A nanobody against a bacterial FeS-protein domain: sixteen variants and their interface

The most distinctive residue at this site is a tryptophan, held in a helix of the target and offering a broad, flat, largely nonpolar surface. Beside it runs a loop rich in glycine, with a phenylalanine near its end. Glycines have no side chain to grip, so a binder must work largely with the loop's backbone. Lysines on nearby strands add positive charge. The target is an FeS cluster biogenesis domain-containing protein from Bacillales, and the sequence used may be one domain of it. The binder is a nanobody, a single antibody domain that makes contact mainly through three loops, CDR1, CDR2 and CDR3. All structures and binding outcomes here are computed, not measured.

Target sequence: MYFEMTKAAANFYKEELGVQKGEAVRFFVRGGEGFFFGVRKDECEPTDYQLKYNEVTFFIKPDDAWLYDGKKLVYQADNDKVGLLKA
Starting nanobody: QVQLVESGGGLVQAGDSLRVSCAGSGFTGPIIYMGWFRQAPGKEREFVASILGNGITYYADSVRGRFTISRDNAESMMYLQMNSLKPEDTAVYYCAAIDEDSVLRGGNGEFKYWGQGTQVTVSS

Modelled complex:
């Protein structure tokens, strides 16, 4: 699995979610009325795909990997948003 | 360029079934989301059903159990089978899609690719 993010994107989520010591951040898939990559605090498992940026653990569960494999998260300062795009 | 073309709309009676189709072209990568939306006169566009790249489906409560979304990944086709149609299902039905080369923004995604719509009219 290949997935990356900028330090700015990691900082954005650390601040947005108020990440506390020992907490981890999950990227997941949201479907339904729209299609989004979703972000929330959640519990990481040993089988999850884990990344460490800016002292925060980020993870993707195997069932969600189909969306994130080969992708990059980039903070876009001019519109204050994070984009998921092909790496 | 990405294009989406709906077809299969028409006039039917309440209780009938109808199948609408969405044909996609111009995608440079795998389609990761396809969905159906509808707009009745004087109302806002509303979500109907969606299917993700991994095959998971979602339905609006108003259509759950009556409508079925399906997809043919090999042909970039999506279908909406509409059973037990009611007059309140009358609307223009639009398809929307996201492919792998699309930029997804966190929080709320925006659909960049929309079809022109197909009219479904259900008479009582």
């Amino acid at each position: 699995m290949y997935f990356e993010m900028t330090k700015a994107a990691a900082n954005f989520y650390k601040e947005e979610l108020g990440v506390q010591k020992g907490e981890a951040v999950r990227f997941f898939v949201r479907g339904g009325e729209g299609f989004f990559f979703g972000v929330r605090k959640d519990e990481c498992e040993p089988t999850d795909y884990q990344l460490k940026y800016n002292e925060v653990t980020f993870f993707i569960k195997p069932d969600d990997a189909w969306l994130y494999d080969g992708k990059k998260l980039v903070y876009q300062a001019d519109n204050d948003k994070v984009g998921l795009l092909k790496a | 360029q990405v294009q989406l073309v709906e077809s299969g709309g028409g006039l039917v009676q309440a209780g009938d079934s109808l199948r609408v189709s969405c044909a996609g072209s111009g995608f440079t990568g795998p389609i990761i989301y396809m969905g159906w939306f509808r707009q009745a006169p004087g109302k806002e566009r509303e979500f109907v059903a969606s299917i993700l790249g991994n095959g998971i489906t979602y339905y609006a409560d108003s259509v759950r159990g009556r409508f079925t979304i399906s997809r043919d990944n090999a042909e970039s086709m999506m279908y909406l089978q509409m059973n037990s149609l009611k007059p309140e299902d009358t609307a223009v039905y639009y398809c929307a899609a996201i492919d792998e080369d699309s930029v997804l923004r966190g929080g709320n995604g925006e659909f960049k690719y929309w079809g022109q719509g197909t009219q479904v009219t259900v008479s009582s």

Residues are numbered sequentially along each chain, not by an antibody scheme. The target's tryptophan is Trp66, its loop runs from Gly31 to Phe35, and the lysines are Lys71 and Lys86. In the starting nanobody, Ile32 and Tyr33 in CDR1, Leu52 in CDR2 and Ile98 in CDR3 all lie against Phe35. Ser50 hydrogen-bonds to the backbone of Gly32, and Glu100 and Asp101 form salt bridges with Lys71 and Lys86. Each variant below is compared with the parent sequence, the best design so far.

The first variant is Asn54→Asp/Val103→Arg, one change in CDR2 and one in CDR3. It is predicted to destabilize the complex severely, and the parent sequence stays. In the parent, Asn54 rests on the target's Trp66, while Val103 lightly touches Gln76, Gly83, Leu84 and Leu85. The model finds no clear arrangement for the variant. Arginine probably suits Val103's partly nonpolar surroundings poorly, but the two changes cannot be separated.

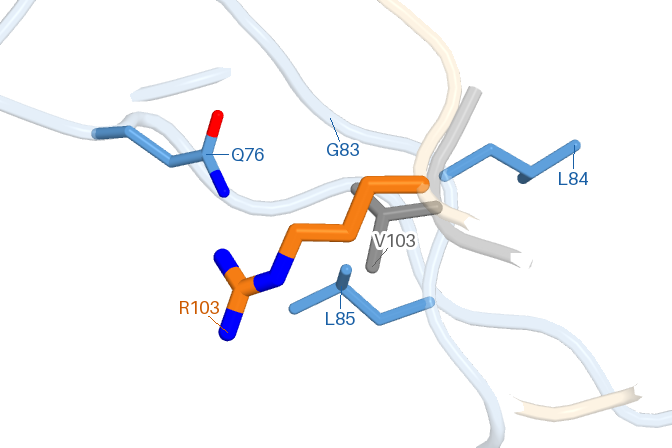
Val103→Arg near the target's Gln76, Gly83, Leu84 and Leu85, with the old side chain in gray, the new one in orange and the target's residues in blue. The close-ups each come from a single predicted structure, whose polar contacts are dashed; the text counts only contacts that most of the models share.

Next comes Ile32→Tyr/Tyr33→Ala/Leu52→Tyr. By the model this variant is far less likely to bind, so the parent is unchanged. Ile32 and Leu52 both pack against Phe35 and Trp66 in the parent, and Tyr33 hydrogen-bonds to the backbone of Gly32. No dependable pose remains. A likely cost is at position 33, where alanine cannot make a side-chain hydrogen bond, though any of the three changes could matter.

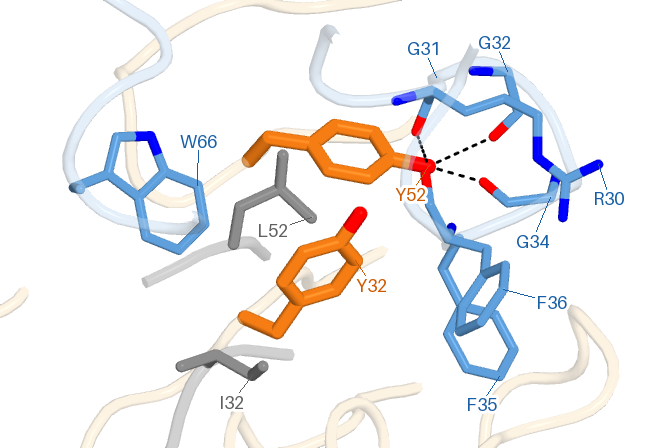
Ile32→Tyr and Leu52→Tyr beside the target's glycine loop, Phe35 and Trp66.

The third variant, Ile98→Trp/Gly109→Phe, places two large aromatic residues in CDR3. Predicted affinity is much lower, and the parent is kept. Ile98 packs on the target's Phe35, and Gly109 lightly touches Phe35 and Phe36. Once both are enlarged, the binding mode is no longer defined. The added bulk may not fit, but the result does not show which residue is at fault.

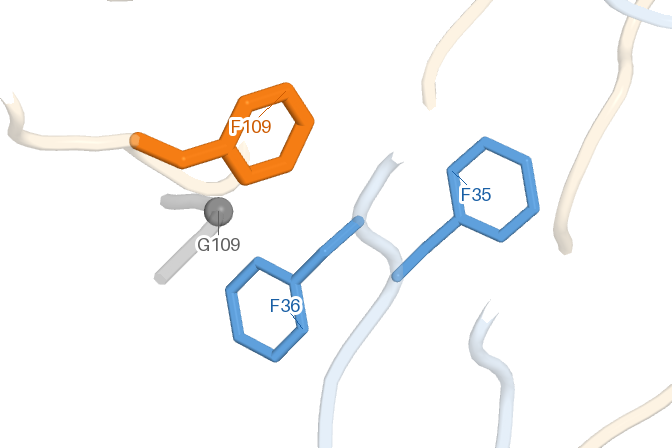
Gly109→Phe near the target's Phe35 and Phe36, with the variant laid onto the earlier design's pose.

Ser50→Gln is a single change in CDR2. It is expected to be a far weaker binder, and the parent remains. Ser50 is small and its side chain hydrogen-bonds to the backbone of Gly32 in the target. Glutamine is also polar, so polarity alone is evidently not enough; its greater size is the likelier problem, although the unsettled pose cannot prove it.

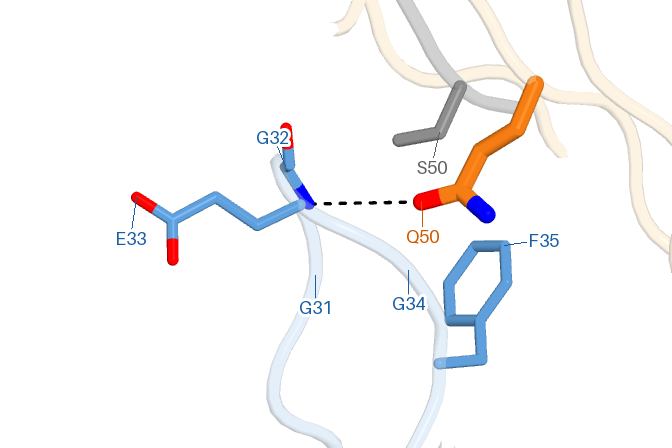
Ser50→Gln at the target's loop, from Gly31 to Phe35.

Ile32→Val/Ile98→Leu/Gly107→Ser makes modest changes in CDR1 and CDR3. This variant is predicted to improve binding and becomes the new parent sequence. Val32 still packs on Phe35 and Trp66, and Leu98 still packs on Phe35. Ser107 keeps only a slight touch on Phe37, while nearby Asn108 gains a hydrogen bond to that residue's backbone. The nonpolar contacts survive, which fits the result, but no single change can claim the gain.

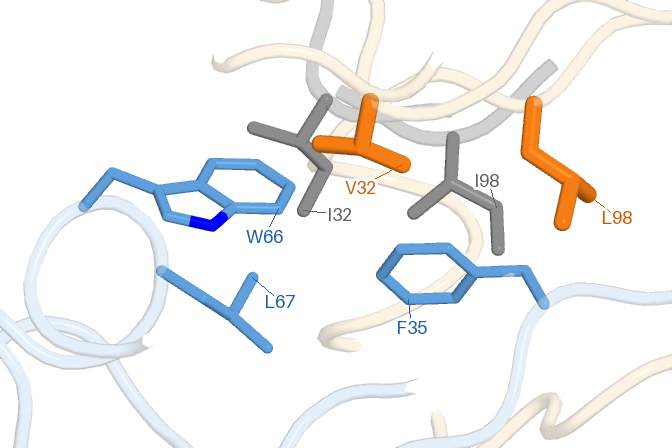
Ile32→Val and Ile98→Leu beside the target's Phe35, Trp66 and Leu67.

Now Phe111→Ser, late in CDR3, is tried on the new parent. Predicted affinity is essentially unchanged, and the parent is retained. Phe111 packs on the target's Gly34; Ser111 has no lasting contact, and Tyr33 also loses its packing on Gly34. In exchange, the binder's Lys112 hydrogen-bonds to the backbone of Glu33. These losses and this gain may roughly offset each other.

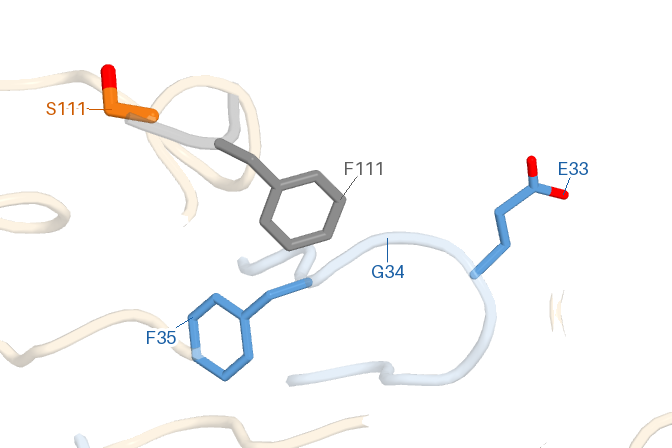
Phe111→Ser near the target's Glu33, Gly34 and Phe35.

Val32→Pro/Leu52→Ile/Asn108→Ile touches all three binding loops. The model rates it much less likely to bind, and the parent sequence stands. Val32 and Leu52 pack on Phe35 and Trp66, while Asn108 both packs on Phe37 and hydrogen-bonds to its backbone. No reliable pose is recovered. Isoleucine at 108 cannot supply that side-chain hydrogen bond, and proline may disturb CDR1, but the causes stay entangled.

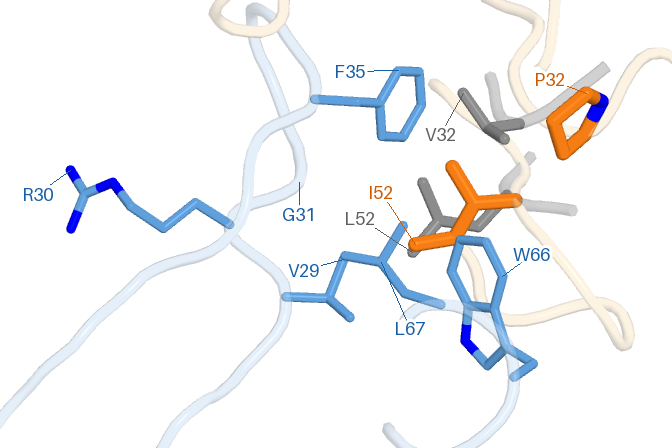
Val32→Pro and Leu52→Ile around the target's Arg30, Gly31, Phe35 and Trp66.

In Tyr33→Gln/Gly53→Leu/Ser102→Arg, each binding loop carries one change. The variant is predicted to impair binding, and it is not carried forward. The nanobody settles in a different pose: Gln33 now hydrogen-bonds to the backbone of Trp66 and to Lys71, instead of meeting the glycine loop as Tyr33 did. Neither Leu53 nor Arg102 holds a steady contact. Because the whole pose moves, these contacts do not reveal which change is harmful.

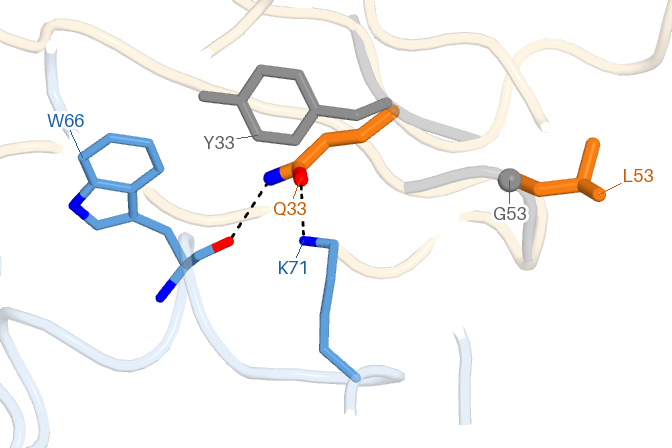
Tyr33→Gln and Gly53→Leu near the target's Trp66 and Lys71, with the old binder laid onto the new pose.

Glu100→Arg reverses a charge in CDR3. It is predicted to destabilize the complex strongly, leaving the parent in place. Glu100 packs on the target's Lys71 and forms a salt bridge with it. Arginine would set positive charge against positive charge, a probable reason that the model no longer finds a convincing interface.

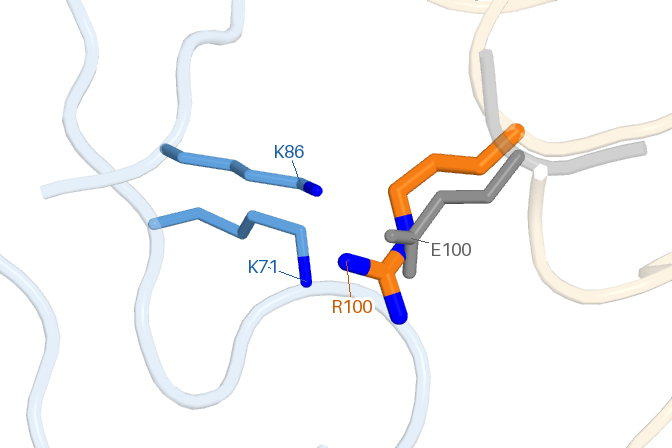
Glu100→Arg near the target's Lys71 and Lys86, with the variant laid onto the earlier design's pose.

Leu52→Gly removes a whole side chain from CDR2. This is expected to be a much weaker binder, so the parent is kept. Leu52 packs on Gly31, Phe35 and Trp66 of the target, and glycine has nothing with which to replace that nonpolar contact. Since this is the only change, the predicted loss belongs to position 52.

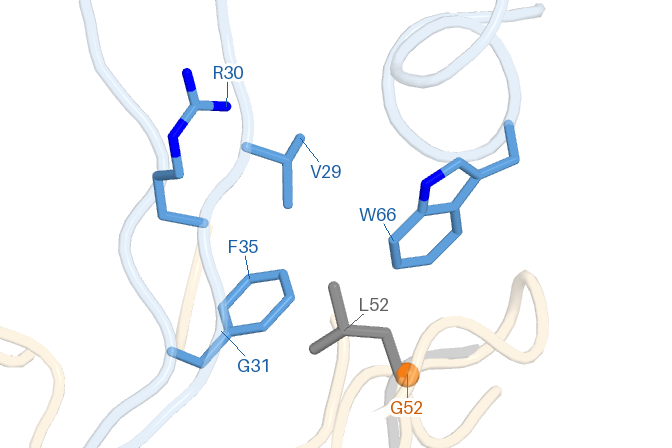
Leu52→Gly near the target's Arg30, Gly31, Phe35 and Trp66, with the variant laid onto the earlier design's pose.

Gly53→Leu/Lys112→Ala joins a change in CDR2 to one in CDR3. Binding is predicted to improve, and this variant becomes the parent. Gly53 only brushes Trp66, whereas Leu53 packs on it, nonpolar against aromatic. Position 112 has no steady contact before or after. Tyr33 also gains packing on Gly31, and Leu52 and Tyr58 gain packing on Arg30. Leu53 offers the plainer explanation, but the two changes were not tested apart.

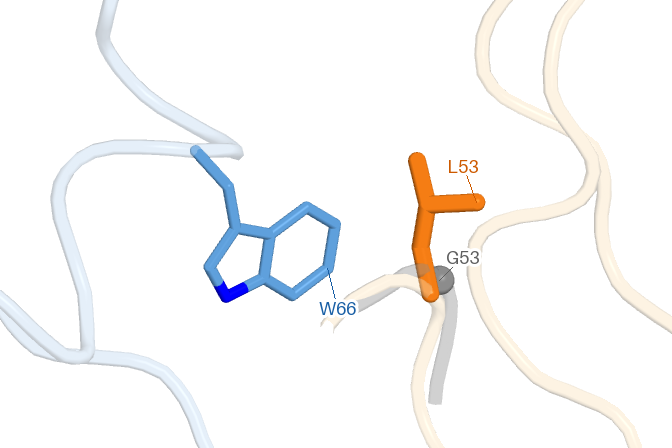
Gly53→Leu beside the target's Trp66.

Leu52→Gly is now made again, this time in the new parent with Leu53 alongside. Once more, by the model, binding is far less likely, and the parent holds. Leu52 here packs on Arg30 as well as Gly31, Phe35 and Trp66, and the variant loses any well-defined pose. The neighboring leucine apparently does not make up for the missing side chain.

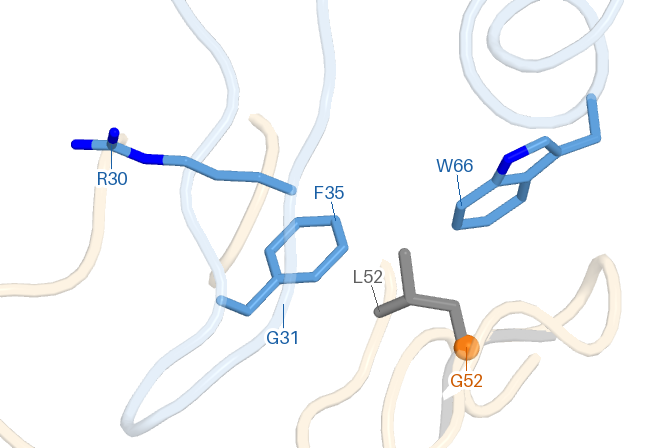
Leu52→Gly near the target's Arg30, Gly31, Phe35 and Trp66, with the variant laid onto the earlier design's pose.

Tyr33→Gly/Asn108→Leu changes CDR1 and CDR3 together. Predicted affinity falls steeply, and the parent is not replaced. Tyr33 packs on Gly31, Gly34 and Phe35 and hydrogen-bonds to the backbone of Gly32; Asn108 packs on Phe36 and Phe37 and hydrogen-bonds to the backbone of Phe37. Neither new side chain can form hydrogen bonds, a plausible shared weakness, but the separate contributions are unknown.

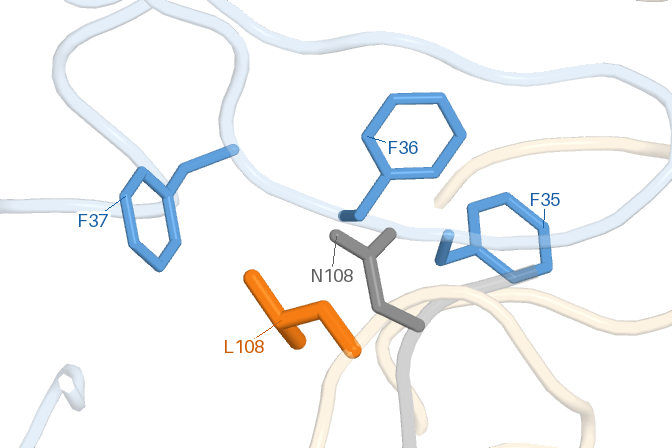
Asn108→Leu near the target's Phe35, Phe36 and Phe37.

Ile56→Ser/Tyr58→Asn/Glu100→Asp shortens three side chains. The variant is predicted to be greatly destabilizing, so the parent continues. Ile56 barely meets Asp63, but Tyr58 packs on Arg30, Gly31 and Gly32 and hydrogen-bonds to the backbone of Gly31, while Glu100 pairs with Lys71. Aspartate keeps the negative charge but is shorter, so reach may matter. With three changes and no firm pose, that remains a guess.

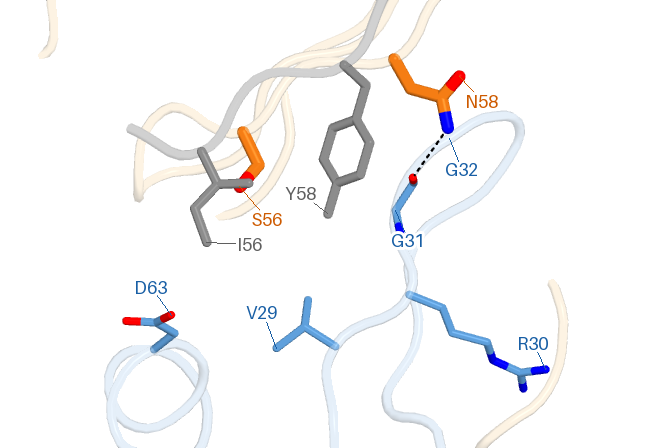
Ile56→Ser and Tyr58→Asn near the target's Arg30, Gly31, Gly32 and Asp63.

With Tyr33→Phe/Tyr58→Leu, two tyrosines give way to nonpolar residues. This variant is expected to bind far more weakly, and the parent stays. Both tyrosines hydrogen-bond to the target's backbone, Tyr33 at Gly32 and Tyr58 at Gly31. Phenylalanine keeps the ring but not the hydroxyl, and leucine keeps neither. Loss of polar contact with the glycine loop is a reasonable inference, though the model gives no trustworthy pose to confirm it.

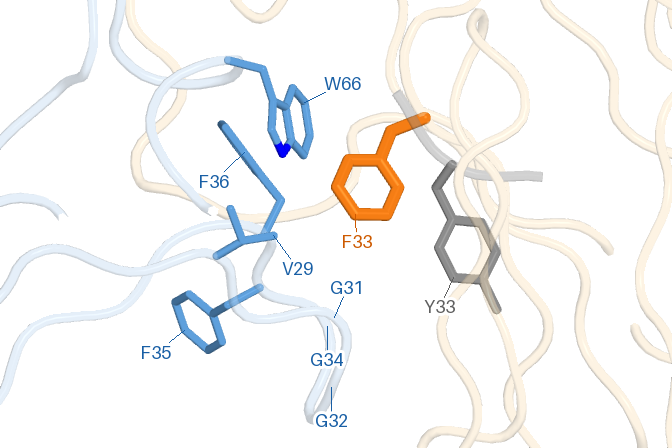
Tyr33→Phe beside the target's glycine loop, Phe35 and Trp66.

Tyr33→Gln is now made by itself in the current parent, which already has Leu53. It is predicted to stabilize the complex, and the parent sequence is updated. Gln33 hydrogen-bonds to the backbone of both Gly32 and Gly34 and still packs on Phe35. Some packing disappears elsewhere: Leu52 and Tyr58 leave Arg30, and Asn108 leaves Phe37. The polar match to the loop may outweigh those losses. The earlier variant with Gln33 differed in its other changes and its pose, so glutamine itself is not ruled out by that result.

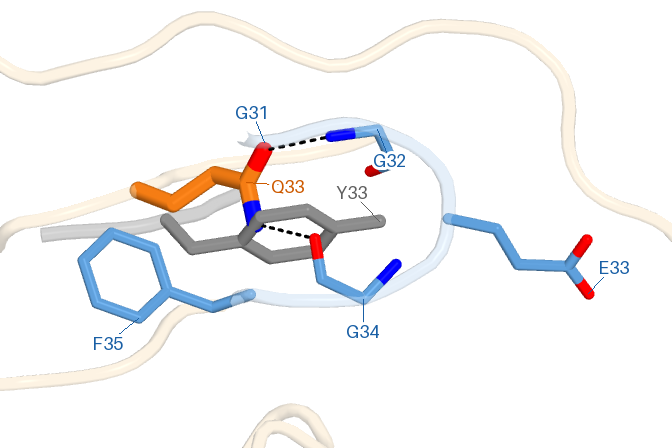
Tyr33→Gln at the target's loop, from Gly31 to Phe35.

This last variant is the overall best, with much higher predicted affinity than the starting nanobody. It carries Val32, Gln33, Leu53, Leu98, Ser107 and Ala112.

Final nanobody: QVQLVESGGGLVQAGDSLRVSCAGSGFTGPIVQMGWFRQAPGKEREFVASILLNGITYYADSVRGRFTISRDNAESMMYLQMNSLKPEDTAVYYCAALDEDSVLRGSNGEFAYWGQGTQVTVSS

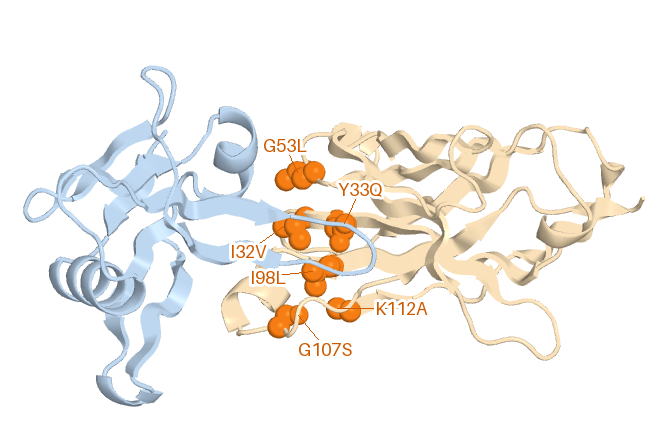
The whole final complex, with the target in pale blue, the binder in pale orange and the side chains that differ from the start as orange spheres.

What does this target want from a binder? The predictions favor a nonpolar patch against Phe35 and Trp66. Leu52 is its best-supported member, since glycine fails there alone in two different parents. Valine at 32 and leucine at 98 keep their packing, and leucine at 53 adds contact with Trp66. Larger or more rigid replacements at 32, and tryptophan at 98, appear only in poorly predicted combinations, so caution is wiser than a ban.

Around the target's glycine loop, the predictions favor side chains that hydrogen-bond to backbone. Ser50 should stay small and polar, as glutamine fails there on its own. At 33, glutamine does well in the final setting, while alanine, glycine and phenylalanine all occur in failed combinations. Tyr58 is best kept, with the same doubt about its replacements. Asn108 also seems worth keeping, although its contact with Phe37 shifts between designs.

Toward the lysines, negative charge is favored. Glu100 pairs with Lys71, and reversing its charge is strongly disfavored; aspartate there is untested alone. Asp101 pairs with Lys86 and was never changed. Position 111 looks tolerant, since serine makes little predicted difference. The general lesson is to match each part of the surface: nonpolar side chains for the aromatic residues, polar ones for the glycine backbone, and acidic ones for the lysines.